The starting design is a nanobody modelled against a glutaredoxin domain-containing protein from Catonella. All structures and binding effects described here are computed, and none has been measured in a laboratory.

Target sequence: MITIYGSAMCPDCQNCKYNFDKYGVEYKFLDVHTNLQYLKEFLYHRDTNPVFDRLKKVYDICYPACIDEDGTVFTDWETYLRNKGLEPVYLA

Starting nanobody: QVQLQESGGGLVQAGGSLRLSCAASGSTDRIKSTGWYRQAPGKEREFVAGISYEDRISYADSVKGRFTISRDNDTVYLQMNSLKPEDTAVYYCAARLISSSSLEPPKTYWGQGTQVTVSS

This is the structural model for those sequences.
């Protein structure tokens, strides 16, 4: 099960959830705008993991922040799907 | 805005090699991933290989072990070894830009394509 920190307002989060639902990827979505504990957990990852460094340089919020079962942090959910042989589909 | 220019296509005999290049220009600091797709006549465009700026790489099963994707700054390369006639297609470079908190809608930018023809 993948843990996802993000926002229901974020287009990339919407696409990520749509694809994970479509392909049956098990996840839980933690909307950081609804719960301060989720926000604190998200900020810990954003502030300590170098995966976010390039995104922060271009003034990005860094959603979705995905945490795999082994603790691997990633934002490139498209690569995650492609490594399972699944092609991302983008909402119009 | 991002512009993508593919190069390196051509005619090659089966078993041969080609190296494709995709040079990006424009707002390249906003690219989050770049990939290669291919389309043979009468077939749907299919994913070949991709690389993210998190340095994660993916390959289609049909090219694993034969193709290698790499990135050097704003140029992404596809080294294609052990080419087969079924690899004959137009190869397209595609880039996805950071859109998670962007005021811009999510968008994929495509190059014009480069022809790869593998003769038997």
């Amino acid at each position: 099960m993948i843990t996802i920190y993000g926002s229901a307002m974020c287009p990339d989060c919407q696409n990520c959830k749509y694809n994970f639902d479509k392909y049956g990827v098990e996840y839980k979505f933690l909307d950081v705008h609804t719960n301060l504990q989720y926000l604190k957990e998200f900020l810990y990852h954003r502030d300590t993991n170098p995966v976010f460094d390039r995104l922060k340089k271009v003034y990005d919020i860094c959603y979705p922040a995905c945490i795999d079962e082994d603790g691997t942090v990633f934002t490139d959910w498209e690569t995650y799907l492609r490594n399972k042989g699944l092609e991302p589909v983008y909402l119009a | 805005q991002v512009q993508l220019q593919e190069s390196g296509g051509g005619l090659v005999q089966a078993g041969g090699s080609l190296r494709l290049s995709c040079a990006a220009s424009g707002s390249t600091d906003r690219i989050k991933s770049t990939g290669w797709y291919r389309q043979a006549p009468g077939k749907e465009r299919e994913f070949v290989a991709g690389i993210s700026y998190e340095d994660r790489i993916s390959y289609a099963d049909s090219v694993k072990g034969r193709f290698t994707i790499s990135r050097d700054n704003d140029t992404v390369y596809l080294q294609m070894n052990s080419l087969k006639p079924e690899d004959t297609a137009v190869y397209y470079c595609a880039a996805r830009l950071i859109s998670s908190s962007s005021l811009e809608p999510p968008k994929t930018y495509w190059g014009q394509g480069t022809q790869v023809t593998v003769s038997s």

Residues are numbered sequentially along each chain, without an antibody numbering scheme. The binder's CDR1 lies against target Arg54 and Val58, CDR2 covers the stretch around target Asp76, and framework residues meet target Arg82. CDR3 reaches target Pro11, Asp60, Glu78 and Tyr90. Each round alters the template, meaning the best design so far.

## Round 1: CDR1 and CDR3

Q: What does D29S + S101K do?

A: The pair is expected to reduce affinity, so the template stays. Binder Ser29 keeps the backbone hydrogen bond to target Arg54 but loses the packing on Val58. Binder Lys101 still touches target Ile61, without serine's hydrogen bond to Asp60. Either loss could matter.

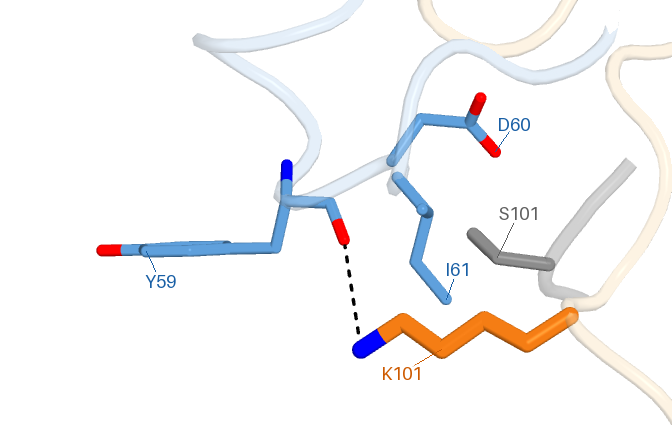
S101K beside target Tyr59, Asp60 and Ile61, with the old side chain gray, the new one orange and target residues blue. Throughout, dashed lines are the polar contacts of just the one model drawn; the description keeps to bonds found in a majority of the models.

## Round 2: position 100

Q: How does S100F fare?

A: The predicted effect is negative, and the substitution is dropped. Binder Ser100 hydrogen-bonds to target Asp60 and the backbone of Tyr63. Phenylalanine has no hydroxyl for such bonds and finds no stable contact in exchange.

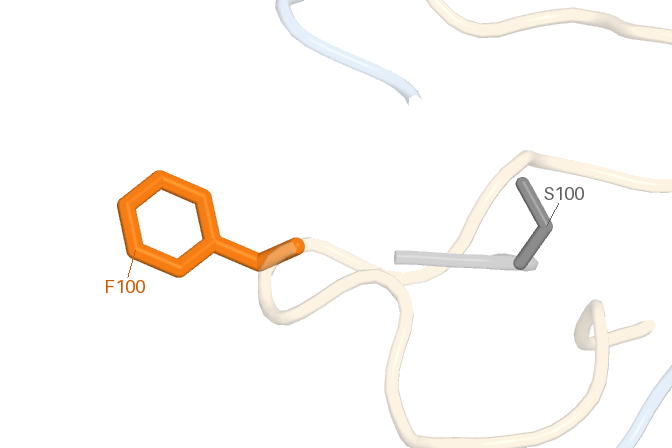
S100F, with the old binder laid onto the new pose and no target residue close enough to draw.

## Round 3: position 56

Q: What follows from R56K?

A: This variant is predicted to bind more weakly and is set aside. Binder Arg56 forms a salt bridge with target Asp76 and rests against Phe74 and Thr79. Lysine keeps only the Thr79 contact, suggesting that arginine's reach and flat guanidinium group matter beyond its charge.

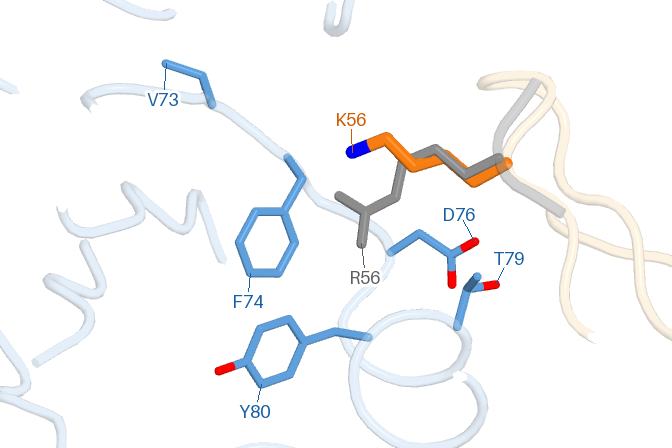
R56K near target Phe74, Asp76 and Thr79.

## Round 4: position 58

Q: What is the effect of S58A?

A: It is expected to enhance affinity and joins the template. Binder Ala58 sits against target Arg82 as serine does, and binder Glu54 gains contact with target Phe74. Serine makes no hydrogen bond to the target here, so shedding its hydroxyl may make burial less costly.

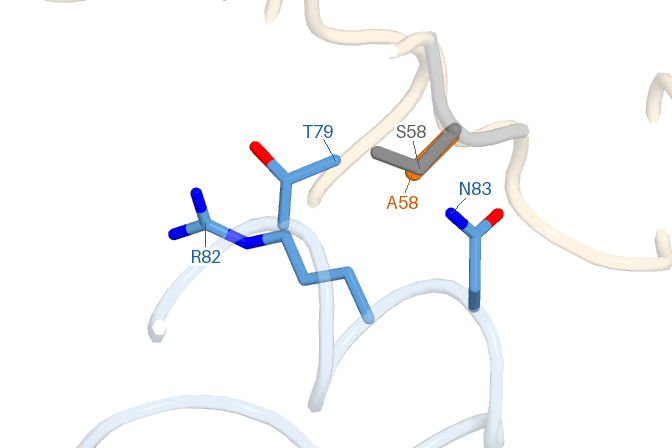
S58A next to target Thr79, Arg82 and Asn83.

## Round 5: position 104

Q: What happens with E104Y?

A: Predicted affinity is essentially unchanged, and the template keeps glutamate. Both binder side chains only graze target Pro11, which probably leaves little to gain or lose.

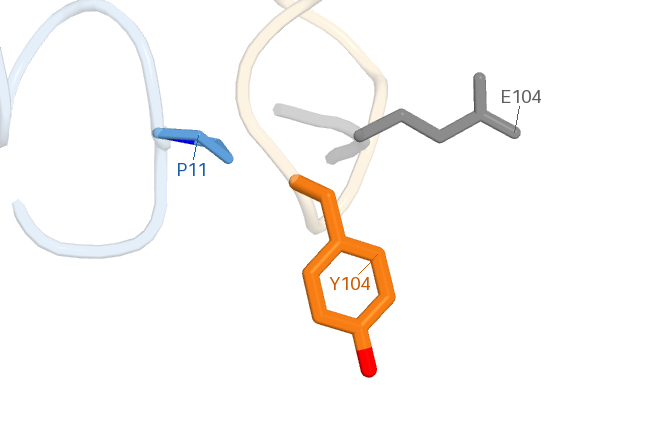
E104Y near target Pro11.

## Round 6: positions 96 and 102

Q: How does R96K + S102N compare with the template?

A: It is predicted to bind more weakly and is not adopted. Binder Lys96 keeps the salt bridge to target Glu78 and adds one to Asp12, but gives up arginine's hydrogen bond and packing with Tyr90. Binder Asn102, replacing a loosely engaged serine, bonds to target Asp60 and the Ile61 backbone. Binder Lys32 meanwhile loses its bridge to target Glu78. The losses may outweigh the gains, but neither substitution can be singled out.

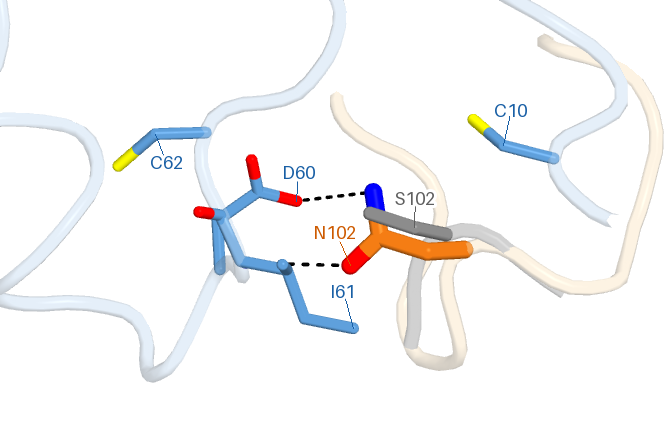
S102N among target Cys10, Asp60, Ile61 and Cys62.

## Round 7: position 54

Q: What does E54Y bring?

A: The predicted effect is negative, so glutamate stays. Binder Glu54 lies near the like charge of target Asp76, yet hydrogen-bonds to Thr75 and the backbone of both residues. Tyrosine removes the repulsion, keeps the backbone bonds and adds a bond to Asp76. However, it loses the Thr75 side-chain bond and the packing on Phe74 and Thr75, while binder Ser52 loses its bond to target Asp76. The ring probably disturbs a closely fitted network.

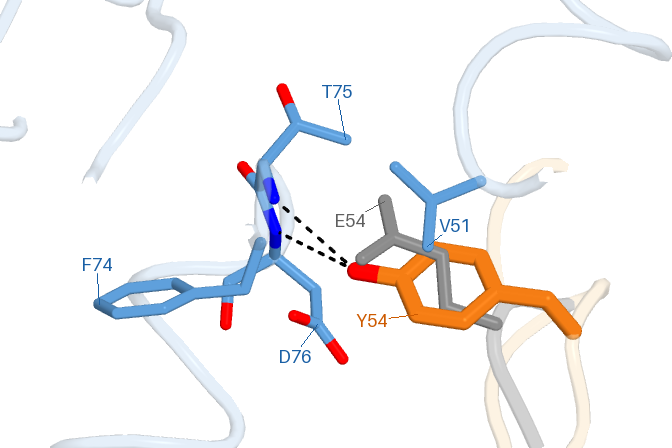
E54Y with target Val51, Phe74, Thr75 and Asp76.

## Round 8: positions 106 and 107

Q: What comes of P106L + K107T?

A: The pair is expected to enhance affinity, and both enter the template. Binder Leu106 extends proline's contact with target Asp12 to Asn15 and Tyr90, while binder position 107 has no lasting contact before or after. Binder Lys32 trades its bridge to target Glu78 for hydrogen bonds to Thr75, and binder Arg96 leaves target Tyr90. Leucine's wider reach may help, though this round cannot separate the substitutions.

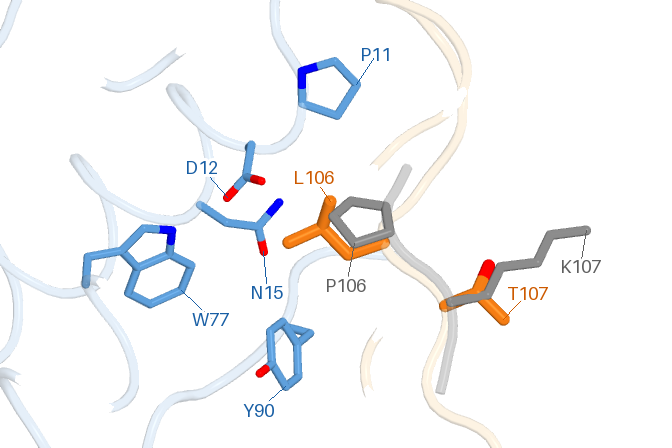
P106L + K107T near target Pro11, Asp12, Asn15, Trp77 and Tyr90.

## Round 9: position 52

Q: What does S52Y do?

A: It is predicted to bind much more weakly, and serine remains. Binder Tyr52 touches target Asp76 but lacks serine's hydrogen bond to it. CDR1 also loses contacts with target Arg54, Val58 and the Thr75 backbone, suggesting that the bulky ring shifts the binder.

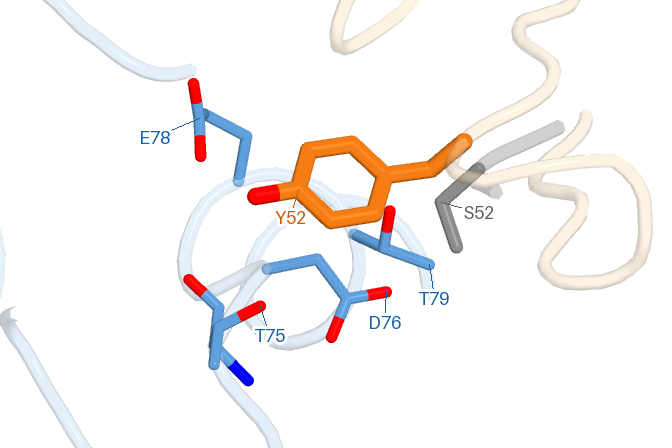
S52Y beside target Thr75, Asp76, Glu78 and Thr79.

## Round 10: position 98

Q: How does I98L fare?

A: Little change in affinity is predicted, and the template stands. Binder Ile98 lies against target Leu55 and Asp60, whereas leucine meets only Leu55. The exact shape of this aliphatic side chain seems unimportant.

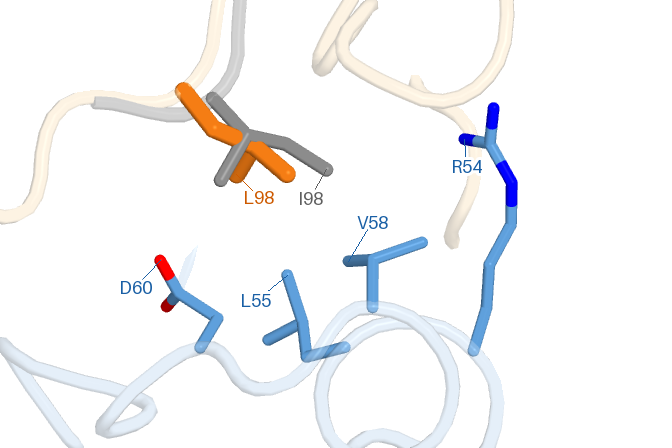
I98L near target Arg54, Leu55, Val58 and Asp60.

## Round 11: positions 56 and 57

Q: What is the effect of R56V + I57L?

A: The pair is expected to reduce affinity sharply and is discarded. Binder Val56 touches only target Thr79, losing the Asp76 salt bridge and Phe74 packing. Binder Ser52 also loses its bond to target Asp76, while binder Leu57 preserves the backbone bond to target Asn83. Given round 3, removing arginine is the likelier cause, although leucine may contribute.

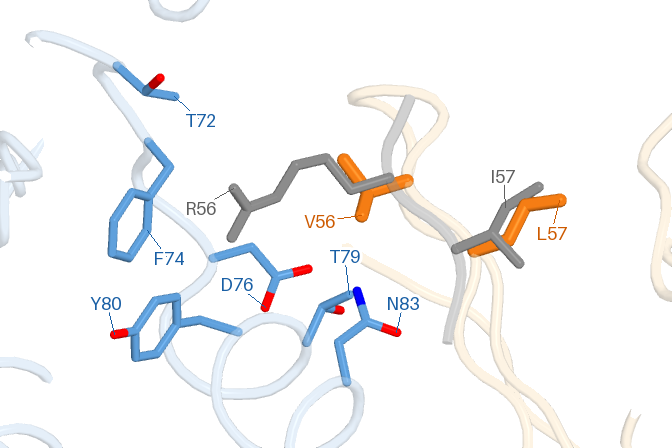
R56V + I57L with target Phe74, Asp76, Thr79, Tyr80 and Asn83.

## Round 12: position 97

Q: What follows from L97V?

A: The predicted effect is positive, and this becomes the template. Neither binder residue holds a contact with the target. Elsewhere, binder Arg30, Tyr37 and Ser52 gain packing on target Val58, Arg82 and Thr79, respectively, while binder Asp29 and Lys32 lose some contacts. Valine may alter how CDR3 sits, but the contacts offer no direct explanation.

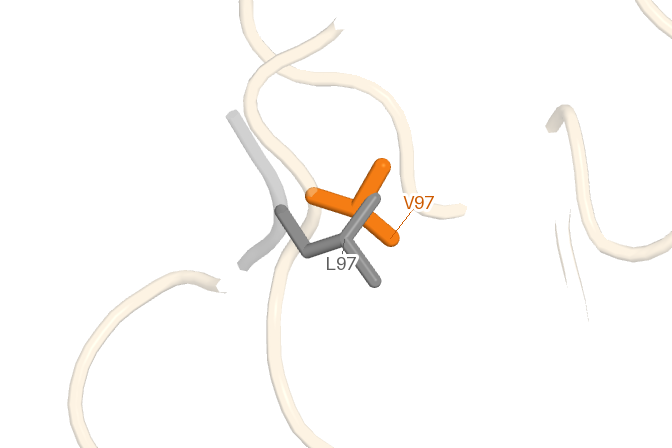
L97V, with no target residue close enough to draw.

## Round 13: position 56

Q: What does R56K do on the current template?

A: It is expected to reduce affinity here too, so arginine stays. Binder Arg56 now touches target Thr79 and Tyr80 while bridging to Asp76. Lysine again retains only Thr79, and binder Tyr37 and Ser52 lose their newly gained packing.

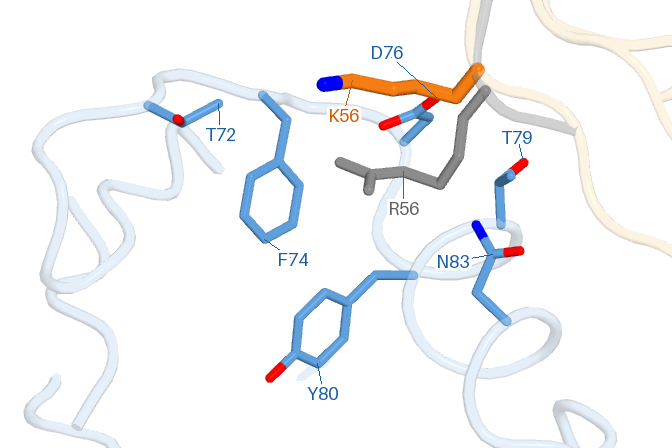
R56K near target Phe74, Asp76, Thr79 and Tyr80.

## Round 14: positions 98 and 106

Q: What happens with I98V + L106P?

A: This variant is predicted to bind more weakly and is not kept. Binder Val98 only brushes target Asp60, where isoleucine packs. Binder Pro106 rests on target Asp12, which leucine hardly reaches in this template. Binder Lys32 swaps its hydrogen bonds to target Thr75 for salt bridges to Asp12 and Glu78, so the cost may lie in a wider rearrangement.

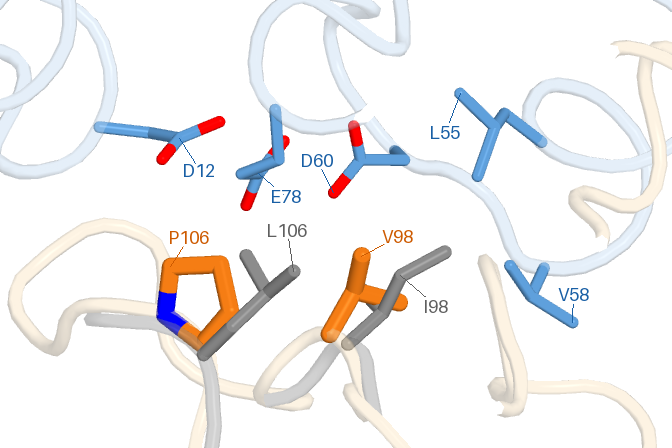
I98V + L106P with target Asp12, Leu55, Val58, Asp60 and Glu78.

## Round 15: positions 53 and 104

Q: How does Y53R + E104L compare?

A: The predicted effect is about neutral, and neither is carried forward. Binder Arg53 lies against target Arg54 as tyrosine does, despite their like charges, though binder Thr28 loses its backbone bond to that residue. Binder Leu104 stays at the fringe, skimming target Pro11 and Asp12.

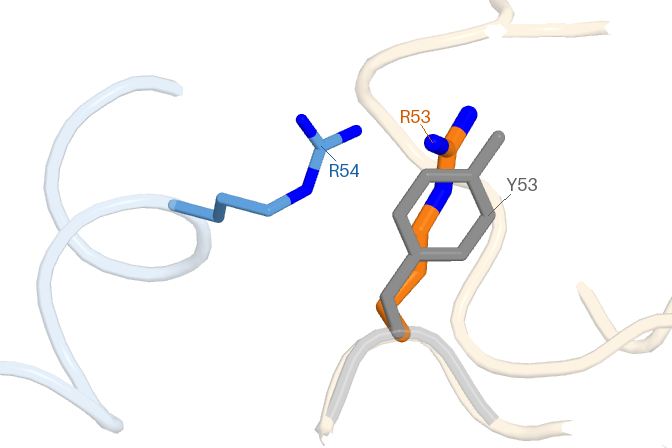
Y53R beside target Arg54.

## Round 16: position 96

Q: What does R96Y bring?

A: It is expected to reduce affinity greatly, and the template is retained. Binder Tyr96 keeps the packing on target Tyr90 and hydrogen-bonds to Arg82, but cannot form arginine's salt bridge with Glu78. Binder Lys32 picks up target Glu78 and loses a bond to Thr75, which apparently does not compensate.

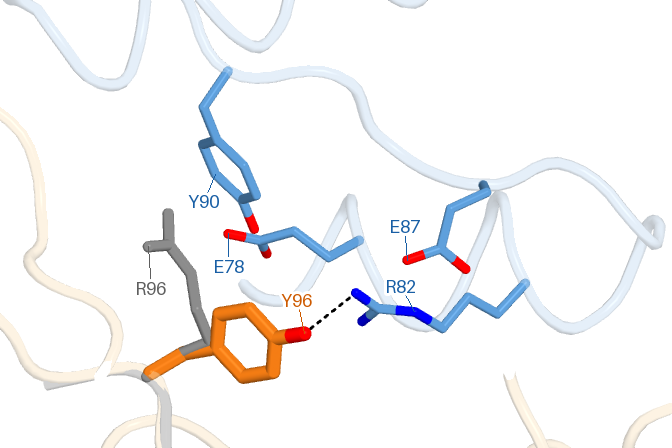
R96Y among target Glu78, Arg82, Glu87 and Tyr90.

## Round 17: position 98

Q: What does I98V do alone?

A: Predicted affinity stays about level, so the template keeps isoleucine. Binder Val98 exchanges packing on target Asp60 for glancing contact with Leu55, Val58 and Asp60. This points to L106P, alone or together with valine, as the source of the loss in round 14.

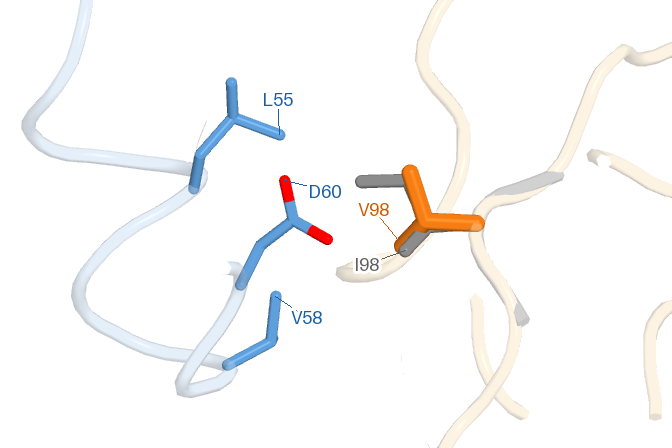
I98V near target Leu55, Val58 and Asp60.

## What this target wants

The best design comes from round 12 and carries S58A + L97V + P106L + K107T. It is predicted to bind much more tightly than the start, with a confidently modelled interface.

Final nanobody: QVQLQESGGGLVQAGGSLRLSCAASGSTDRIKSTGWYRQAPGKEREFVAGISYEDRIAYADSVKGRFTISRDNDTVYLQMNSLKPEDTAVYYCAARVISSSSLEPLTTYWGQGTQVTVSS

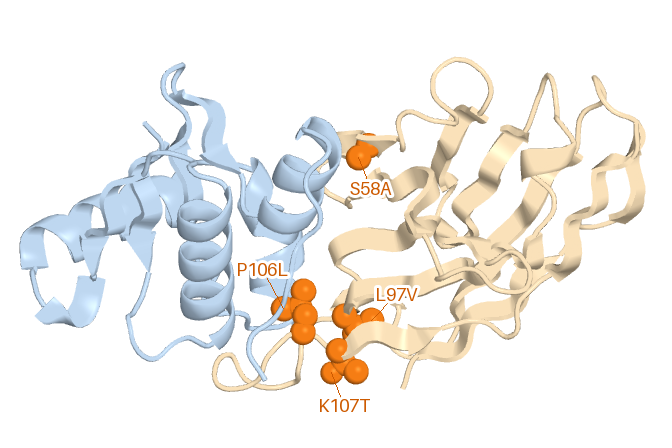
The final complex, with the target pale blue, the binder pale orange and side chains that differ from the start as orange spheres.

The predictions favor preserving the contacts around target Thr75, Asp76 and Glu78. That calls for a small hydrogen-bonding serine at binder position 52, glutamate at 54, and arginines at 56 and 96 to pair with target Asp76 and Glu78. Binder CDR1 backbone bonds to target Arg54, and binder Tyr37 and Phe47 against target Arg82, persist from start to finish.

In the binder, the models also prefer alanine at 58, valine at 97 and probably leucine over proline at 106, while threonine at 107 is never tested alone. Position 98 accepts isoleucine, leucine or valine, and 104 appears permissive. The predictions argue against tyrosine at binder positions 52, 54 and 96, phenylalanine at 100, and shortening Arg56, even to lysine.